# Side chains at the interface with an Rrf2 family regulator

A phenylalanine on one helix of the target, an Rrf2 family transcriptional regulator, sits ringed by hydrophobic side chains of a 68-residue minibinder. All structures and binding outcomes here come from computer prediction rather than laboratory measurement.

Target sequence: MLSNSSKYAIKAVLFLALNSKDNKKIMVKDISEPINVPQAYIAKLLQELSKKNIISSSRGPKGGFYLSNANMDNSLMDIINIIDGEKRLQACVLSLEKCNLEKPCPLHELVYPIKTKFIKVLQDRTIKEFSTLIKQGKVFLPF

Starting binder: DEEEERQEAMERMIRLMSEFLRRMEERGDDNEALFMRGFMAFFRFLWDGDPEEMRATIREMERLLREV

This is the structural model for those sequences.
Amino acid sequence: MLSNSSKYAIKAVLFLALNSKDNKKIMVKDISEPINVPQAYIAKLLQELSKKNIISSSRGPKGGFYLSNANMDNSLMDIINIIDGEKRLQACVLSLEKCNLEKPCPLHELVYPIKTKFIKVLQDRTIKEFSTLIKQGKVFLPF
Amino acid sequence: DEEEERQEAMERMIRLMSEFLRRMEERGDDNEALFMRGFMAFFRFLWDGDPEEMRATIREMERLLREV
Repeated sequence: MLSNSSKYAIKAVLFLALNSKDNKKIMVKDISEPINVPQAYIAKLLQELSKKNIISSSRGPKGGFYLSNANMDNSLMDIINIIDGEKRLQACVLSLEKCNLEKPCPLHELVYPIKTKFIKVLQDRTIKEFSTLIKQGKVFLPF
Repeated sequence: DEEEERQEAMERMIRLMSEFLRRMEERGDDNEALFMRGFMAFFRFLWDGDPEEMRATIREMERLLREV
């Protein structure tokens, strides 16, 4: 399964997408409280994402985070890859103990199309698209 | 016996998601919101969570299938 770190990172980034307008920074306290994630924990994740240019930050004692228009074009997979590494989702699905290449697995035919579709959505959909659907009330926040 | 319960939950969710994808393809319409609700339920299930979250997500997918 995906880590809590990736889950919290996605929750924080979607919060920024919904609440960070016109490159207006949001302080870590104002991110951590609404999403109910400890401030020091989420600050570390957001700093890592900022280093990789997934999100943006402002320097100085009043530091904060925001999403630029370019940041909104990133995918949820970009976040997962930075936080957990590129092979985490493959390991999650492939770690079913009853499935291997030499033994028939009743789930094998079901798992492959699901995995393919799931990965494709995470790669192809942008943060902007997810935030738009949430804002329109068409989907709920994932957390 | 917790490992067996996790395996049963994983198998259940895989079967539910497979049926969801099948029904979405059969609809012939492009209902983005309905598809994304199923995707997000499956996504939540894959995350590290407590047993209550896993059970709640299975129930959500079961409800969603009745809508499709």

That phenylalanine is the target's Phe118, and the binder's second helix runs across it. The binder's first helix lies against target Leu107, Leu110, Val111 and Ile114. Each round mutates the best design so far and is compared with it.

## The second helix and the loop after it

Round 1. In which direction do phenylalanine 39 to methionine and tryptophan 47 to leucine push binding?

Result: Upward, by prediction, and both are carried forward. On the second helix, Phe39 lay against target Phe118, Val121, Leu122 and Phe130, whereas Met39 meets Lys117 and Val121. Leu47 keeps the tryptophan's contact with target Lys7 but loses Ile10, and binder Phe42 gains target Leu94. Slimmer side chains may let the helix settle better, though neither mutation can be credited alone.

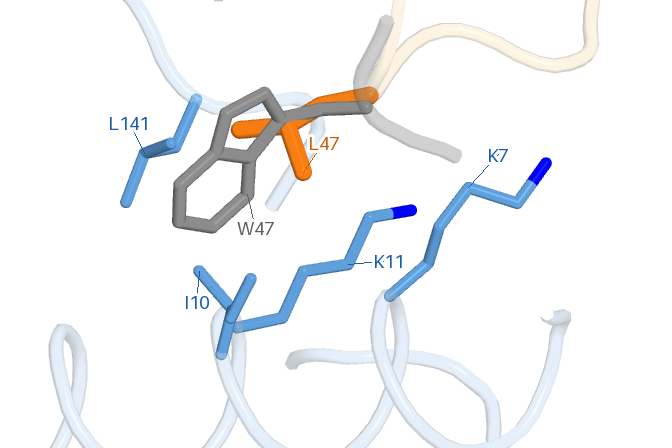
Tryptophan 47 to leucine near target Lys7, Ile10 and Lys11, with the old binder overlaid on the new pose: old side chain gray, new one orange, target residues blue. The close-ups each come from a single predicted structure, whose polar contacts are dashed; a bond that most other predictions lack is treated as absent in the text.

Round 2. Should I expect leucine 47 to tyrosine and aspartate 48 to phenylalanine to boost binding?

Result: No, expect a decline; both are dropped. Tyr47 keeps target Lys7 and adds Leu2. In the following loop, Phe48 rests on target Pro142, which the aspartate only grazed. The added contacts do not explain the loss, although this end of the helix may be a poor place for extra bulk.

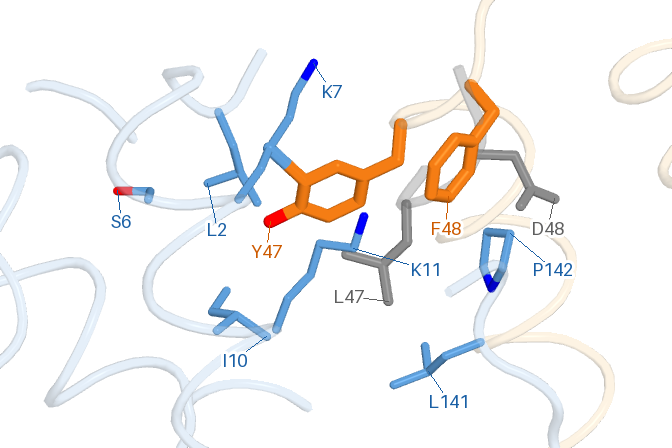
Leucine 47 to tyrosine and aspartate 48 to phenylalanine, with target Leu2, Lys7 and Pro142.

Round 3. Would methionine 40 to tyrosine and glycine 49 to aspartate hurt the binder's grip?

Result: No, they are predicted to improve it, and both are kept. Tyr40 holds the methionine's contacts with target Leu133 and Val139 but loses Phe130. In the loop, Gly49 had no lasting partner, while Asp49 forms salt bridges with target Lys7 and Lys11. An acid suits this positive patch, though the ring may contribute too.

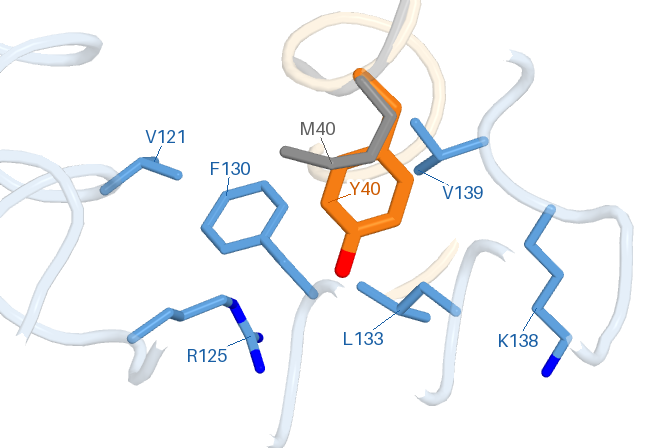
Methionine 40 to tyrosine, with target Phe130, Leu133 and Val139.

## The first helix and its surroundings

Round 4. What do isoleucine 14 to valine and methionine 17 to tryptophan do to binding?

Result: They are predicted to impair it severely, and are discarded. Both sit on the first helix. Ile14 nestled against target Leu107, Val111 and Ile114, but the shorter valine merely brushes Leu110, Val111 and Ile114. Trp17 meets target Ile114, as methionine did. An underfilled hydrophobic patch is a plausible cause, as is crowding by the tryptophan.

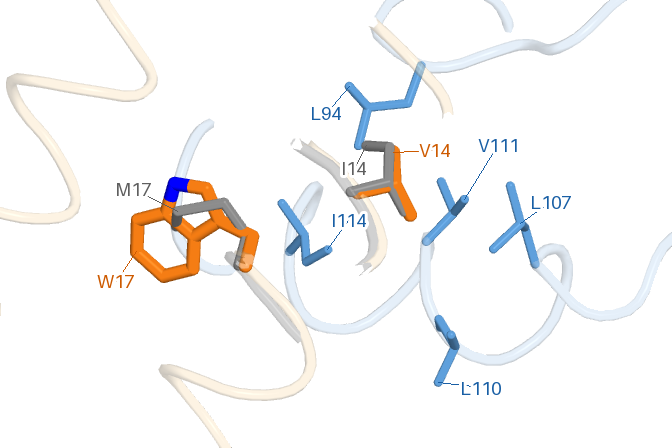
Isoleucine 14 to valine and methionine 17 to tryptophan, with target Leu107, Leu110, Val111 and Ile114.

Round 5. How do isoleucine 14 to tyrosine and serine 18 to valine rate as modifications?

Result: Harmful, the prediction says, so neither stays. Tyr14 retains target Val111 and Ile114 but loses Leu107. One turn along, Val18 keeps the serine's contact with target Leu110 and adds Ile114. A flat ring may match this aliphatic surface less well than isoleucine does.

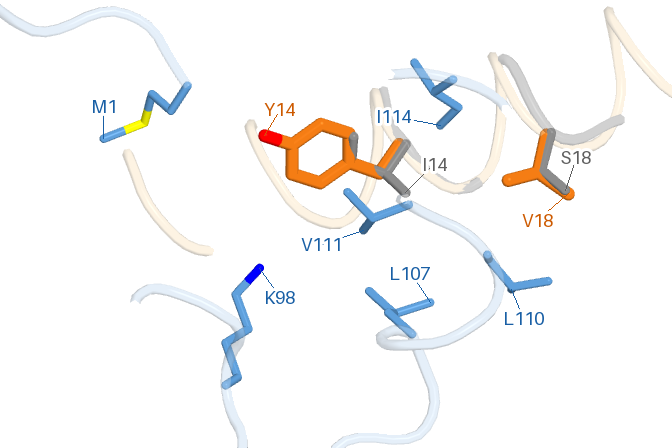
Isoleucine 14 to tyrosine and serine 18 to valine, with target Leu107, Leu110, Val111 and Ile114.

Round 6. Are glutamine 7 to proline and leucine 47 to lysine enhancing, neutral or detrimental for affinity?

Result: Strongly detrimental in the prediction, and both are rejected. The variant cannot be placed reliably on the target, so its contacts are unknown. Gln7 only skimmed target Leu96, but proline could disrupt the first helix. Leu47 lay against target Lys7 and Ile10, with a backbone hydrogen bond to Lys11, so a lysine there might be repelled.

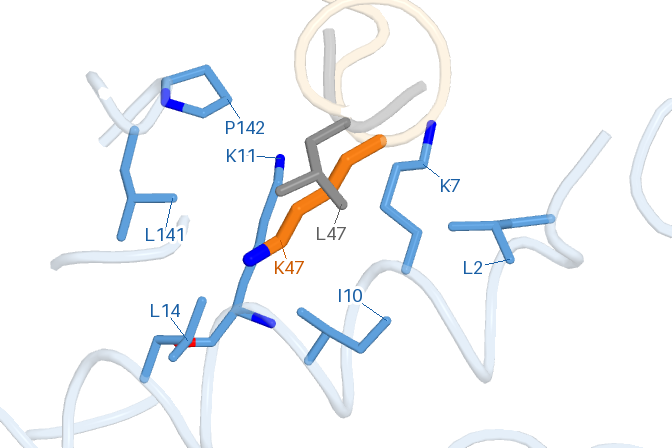
Leucine 47 to lysine, overlaid on the earlier design's pose, near target Lys7, Ile10 and Lys11.

## Around target Phe118 and Val121

Round 7. Which way does phenylalanine 35 to tyrosine move binding?

Result: Nowhere; predicted binding stays about level, and the mutation is not adopted. Phe35, early in the second helix, leaned on target Lys117, which Tyr35 touches only lightly. The added hydroxyl seems tolerated without finding a useful partner.

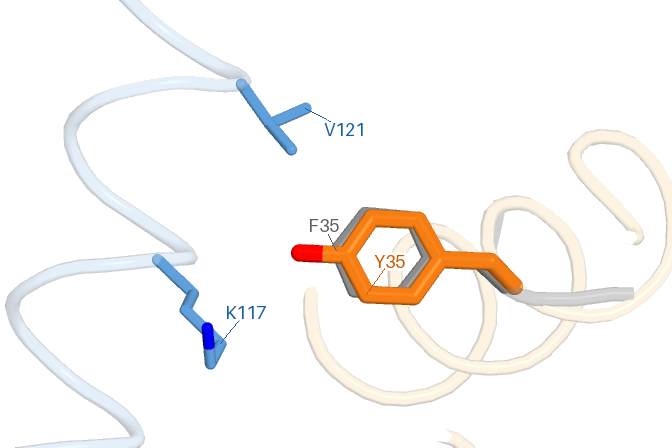
Phenylalanine 35 to tyrosine, with target Lys117 and Val121.

Round 8. Should I expect stronger binding from phenylalanine 43 to leucine?

Result: Yes, a boost is predicted, and Leu43 joins the best design so far. From the middle of the second helix, Phe43 reached target Ile10, Leu14, Leu76, Phe118, Leu122, Phe130 and Val139. Leucine keeps just Phe118 and Phe130, while binder Phe35 regains target Val121. As the only mutation, it earns the credit. The ring may have been too large for this pocket: touching more residues need not mean fitting better.

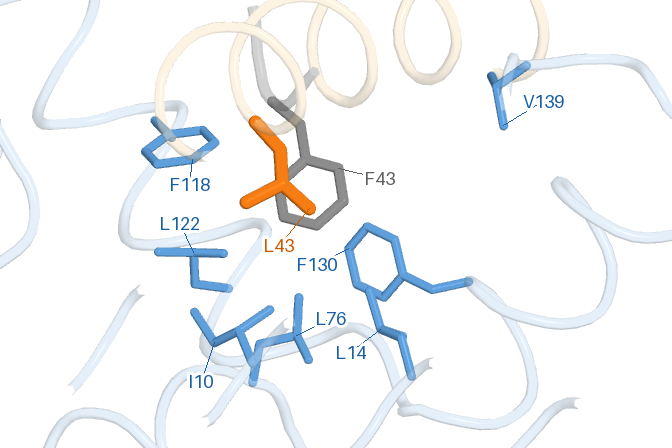
Phenylalanine 43 to leucine, with target Ile10, Leu76, Phe118, Leu122 and Phe130.

Round 9. Would leucine 46 to asparagine and alanine 56 to glycine weaken the binder's hold?

Result: No, predicted binding holds roughly steady, and neither is kept. Late in the second helix, Asn46 preserves the leucine's contacts with target Leu2 and Phe118 and adds Met1. Position 56, on the third helix, has no persistent target contact either way. Position 46 apparently accepts a polar side chain of similar size.

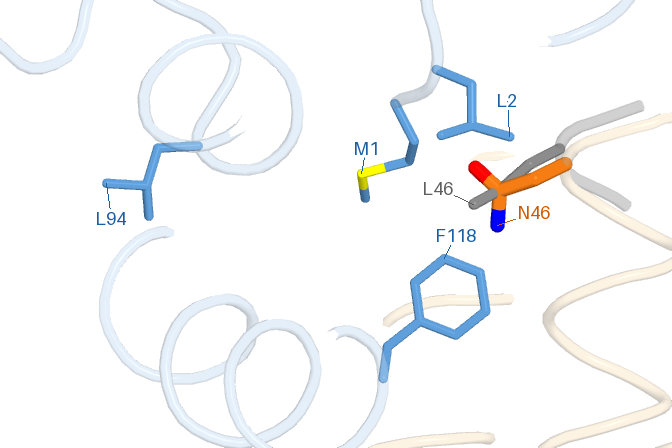
Leucine 46 to asparagine, with target Met1, Leu2 and Phe118.

Round 10. What is the effect of isoleucine 14 to arginine and leucine 46 to tyrosine?

Result: They sharply impair predicted binding and are dropped. Ile14 covered target Leu107, Leu110, Val111 and Ile114, but arginine retains only Val111. Tyr46 leaves target Leu2 and Phe118 for Val93 and Leu94, hydrogen bonding to the Val93 backbone. That bond evidently cannot offset a charge in the hydrophobic patch, the departure from Phe118, or both.

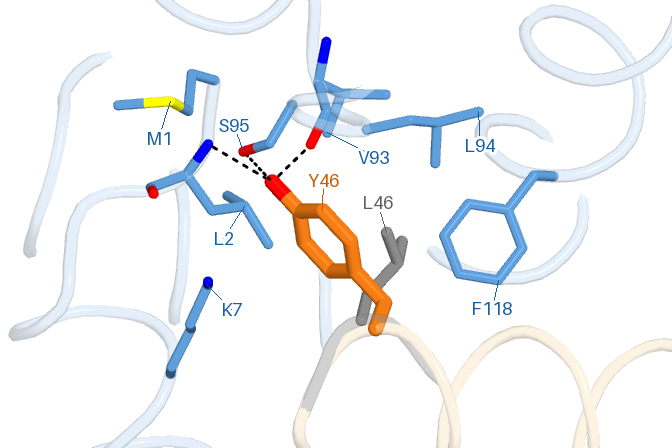
Leucine 46 to tyrosine, with target Leu2, Val93, Leu94 and Phe118.

Round 11. How would you rate phenylalanine 35 to tyrosine together with arginine 66 to alanine?

Result: Beneficial, by prediction, and both are carried forward. Phe35 rested on target Val121, while Tyr35 only brushes Lys117 and Val121. Position 66, on the third helix, has no regular partner on the target before or after. The contacts do not explain the gain. Tyr35 alone was neutral in round 7, which hints at a role for Ala66, but that was before Leu43 arrived.

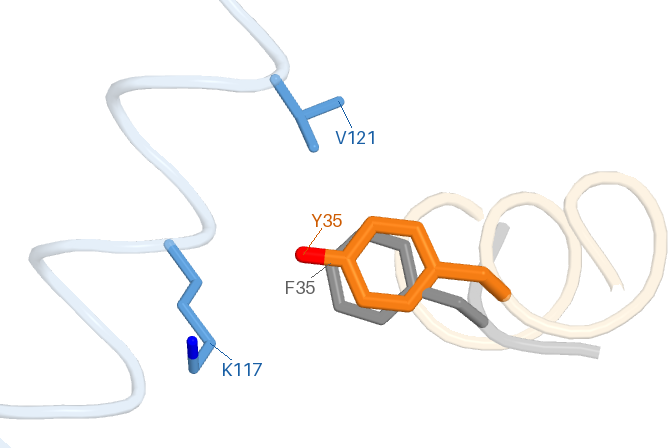
Phenylalanine 35 to tyrosine beside target Lys117 and Val121.

## The target's C-terminal loop and the helical face

Round 12. How should isoleucine 14 to glutamate and tyrosine 40 to leucine be classified: enhancing, neutral or detrimental?

Result: Severely detrimental to predicted affinity; neither is retained. Glu14 keeps target Leu94 and Val111 but gives up Leu107, Leu110 and Ile114. Leu40 still meets target Phe130, Leu133, Ile134 and Val139, yet loses Phe140, whose backbone the tyrosine had come to hydrogen bond. Burying an acid and removing that bond could each be costly.

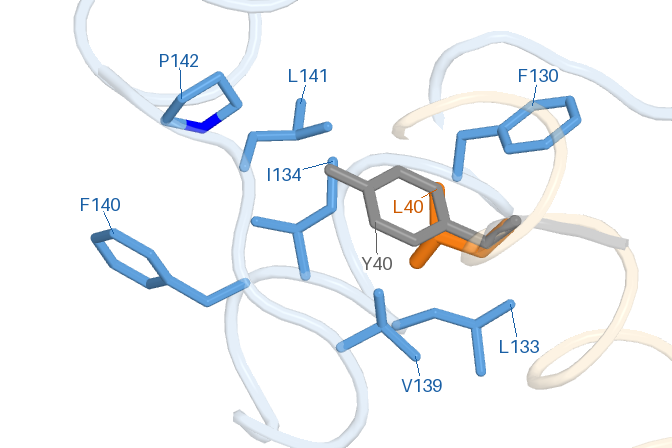
Tyrosine 40 to leucine, with target Phe130, Leu133, Ile134, Val139 and Phe140.

Round 13. In which direction do alanine 33 to glutamate and arginine 37 to methionine shift binding?

Result: Neither way to speak of, by prediction, and they are left behind. On the second helix, Glu33 makes a salt bridge with target Lys138, where alanine had no stable contact. Met37 lies along target Lys138 and Val139, as arginine did. An exposed bridge may be worth little, or be offset as binder Tyr40 loses target Leu133 and binder Leu43 loses target Phe130.

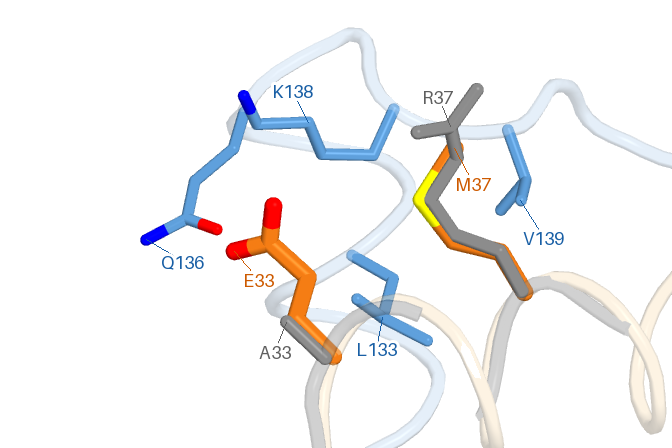
Alanine 33 to glutamate and arginine 37 to methionine, with target Lys138 and Val139.

Round 14. Should I expect a boost from arginine 15 to leucine and phenylalanine 42 to histidine?

Result: No, expect a steep decline; both are discarded. Leu15 settles against target Leu107, which arginine only skimmed. His42 keeps target Ile114 and Phe118 but loses the phenylalanine's contact with Leu94. A smaller, polar ring among these greasy residues is the likelier cause, though it is not tried alone.

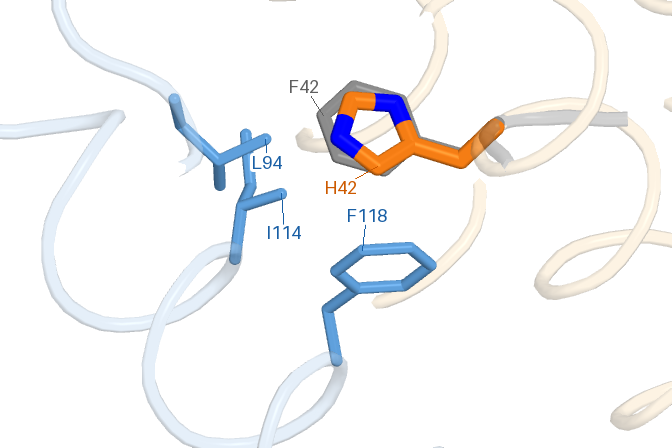
Phenylalanine 42 to histidine, with target Leu94, Ile114 and Phe118.

Round 15. Would tyrosine 35 to leucine and threonine 57 to isoleucine loosen the binder's grip?

Result: Yes, predicted binding weakens greatly, and neither stays. Leu35 loses the tyrosine's light touch on target Lys117 and Val121, and Ile57, on the third helix, loses the threonine's faint contact with target Phe140. Such small losses hardly explain the drop. Binder Met36 also leaves target Phe130, and binder Arg37 leaves target Lys138 and Val139, suggesting a wider shift.

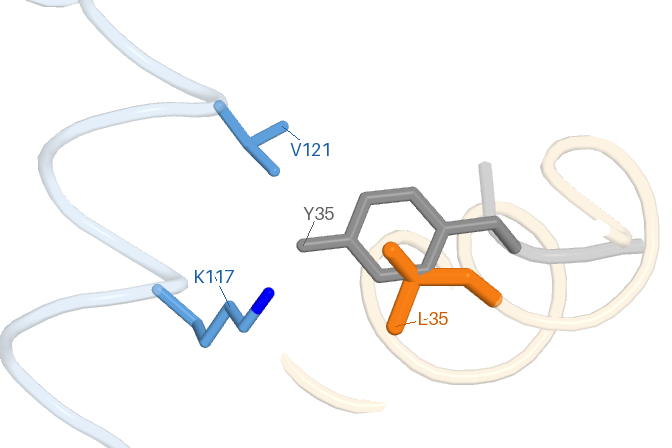
Tyrosine 35 to leucine, with target Lys117 and Val121.

Round 16. What do glutamate 32 to serine and leucine 46 to tyrosine do to binding?

Result: They are expected to impair it badly, and are rejected. Near the start of the second helix, Ser32 forfeits the glutamate's salt bridge with target Arg125. Tyr46 again trades target Phe118 for Leu94. Both variants with Tyr46 fare far worse, which suggests the ring is too big here, but each carries another suspect mutation.

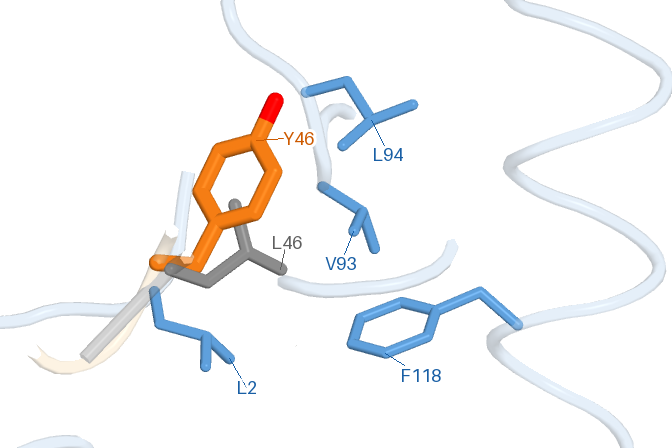
Leucine 46 to tyrosine, with target Val93, Leu94 and Phe118.

Round 17. How do leucine 21 to tryptophan and arginine 44 to methionine rate?

Result: Harmful, most likely, according to the prediction, so both are dropped. On the first helix, Trp21 keeps target Lys117 but loses the leucine's contact with Ile114. Met44 still lies against target Phe140 and Pro142, but lacks the arginine's hydrogen bond to the Leu141 backbone. Either loss could account for the decline.

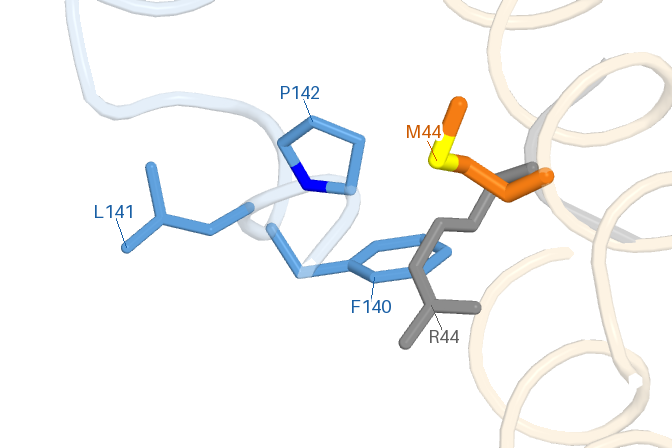
Arginine 44 to methionine, with target Phe140, Leu141 and Pro142.

## What this target wants from a binder

The best design overall comes from round 11 and carries Tyr35, Met39, Tyr40, Leu43, Leu47, Asp49 and Ala66. It is predicted to bind far better than the start, with a confidently modelled interface.

Final binder: DEEEERQEAMERMIRLMSEFLRRMEERGDDNEALYMRGMYAFLRFLLDDDPEEMRATIREMERLLAEV

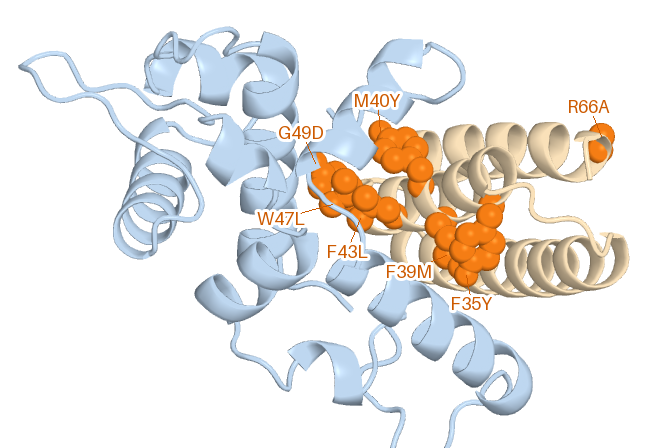
The final complex, with the target pale blue, the binder pale orange and side chains that differ from the start as orange spheres.

The predictions favor a hydrophobic center of moderate bulk. Binder Met39, Phe42, Leu43 and Leu46 surround target Phe118, and leucine at 43 is the one gain traced to a single mutation. Binder Ile14 covers target Leu94, Leu107, Leu110, Val111 and Ile114, with binder Met17 and Leu21 alongside. Binder Leu47 lies against target Lys7, Ile10 and Lys11.

At the rim, they favor acids at binder positions 32 and 49, facing target Arg125 and Lys11. They also favor Tyr40 and Arg44, which hydrogen bond to the backbone of the target's C-terminal loop, and an aromatic ring at 35.

The predictions argue against smaller, aromatic or charged replacements for binder Ile14, histidine at 42, tyrosine at 46 or 47, lysine at 47, and proline or tryptophan at the first-helix positions tried. These warnings all rest on paired mutations, so each is an inference. Throughout, the predictions favor side chains sized to their place over those that simply touch more of the target.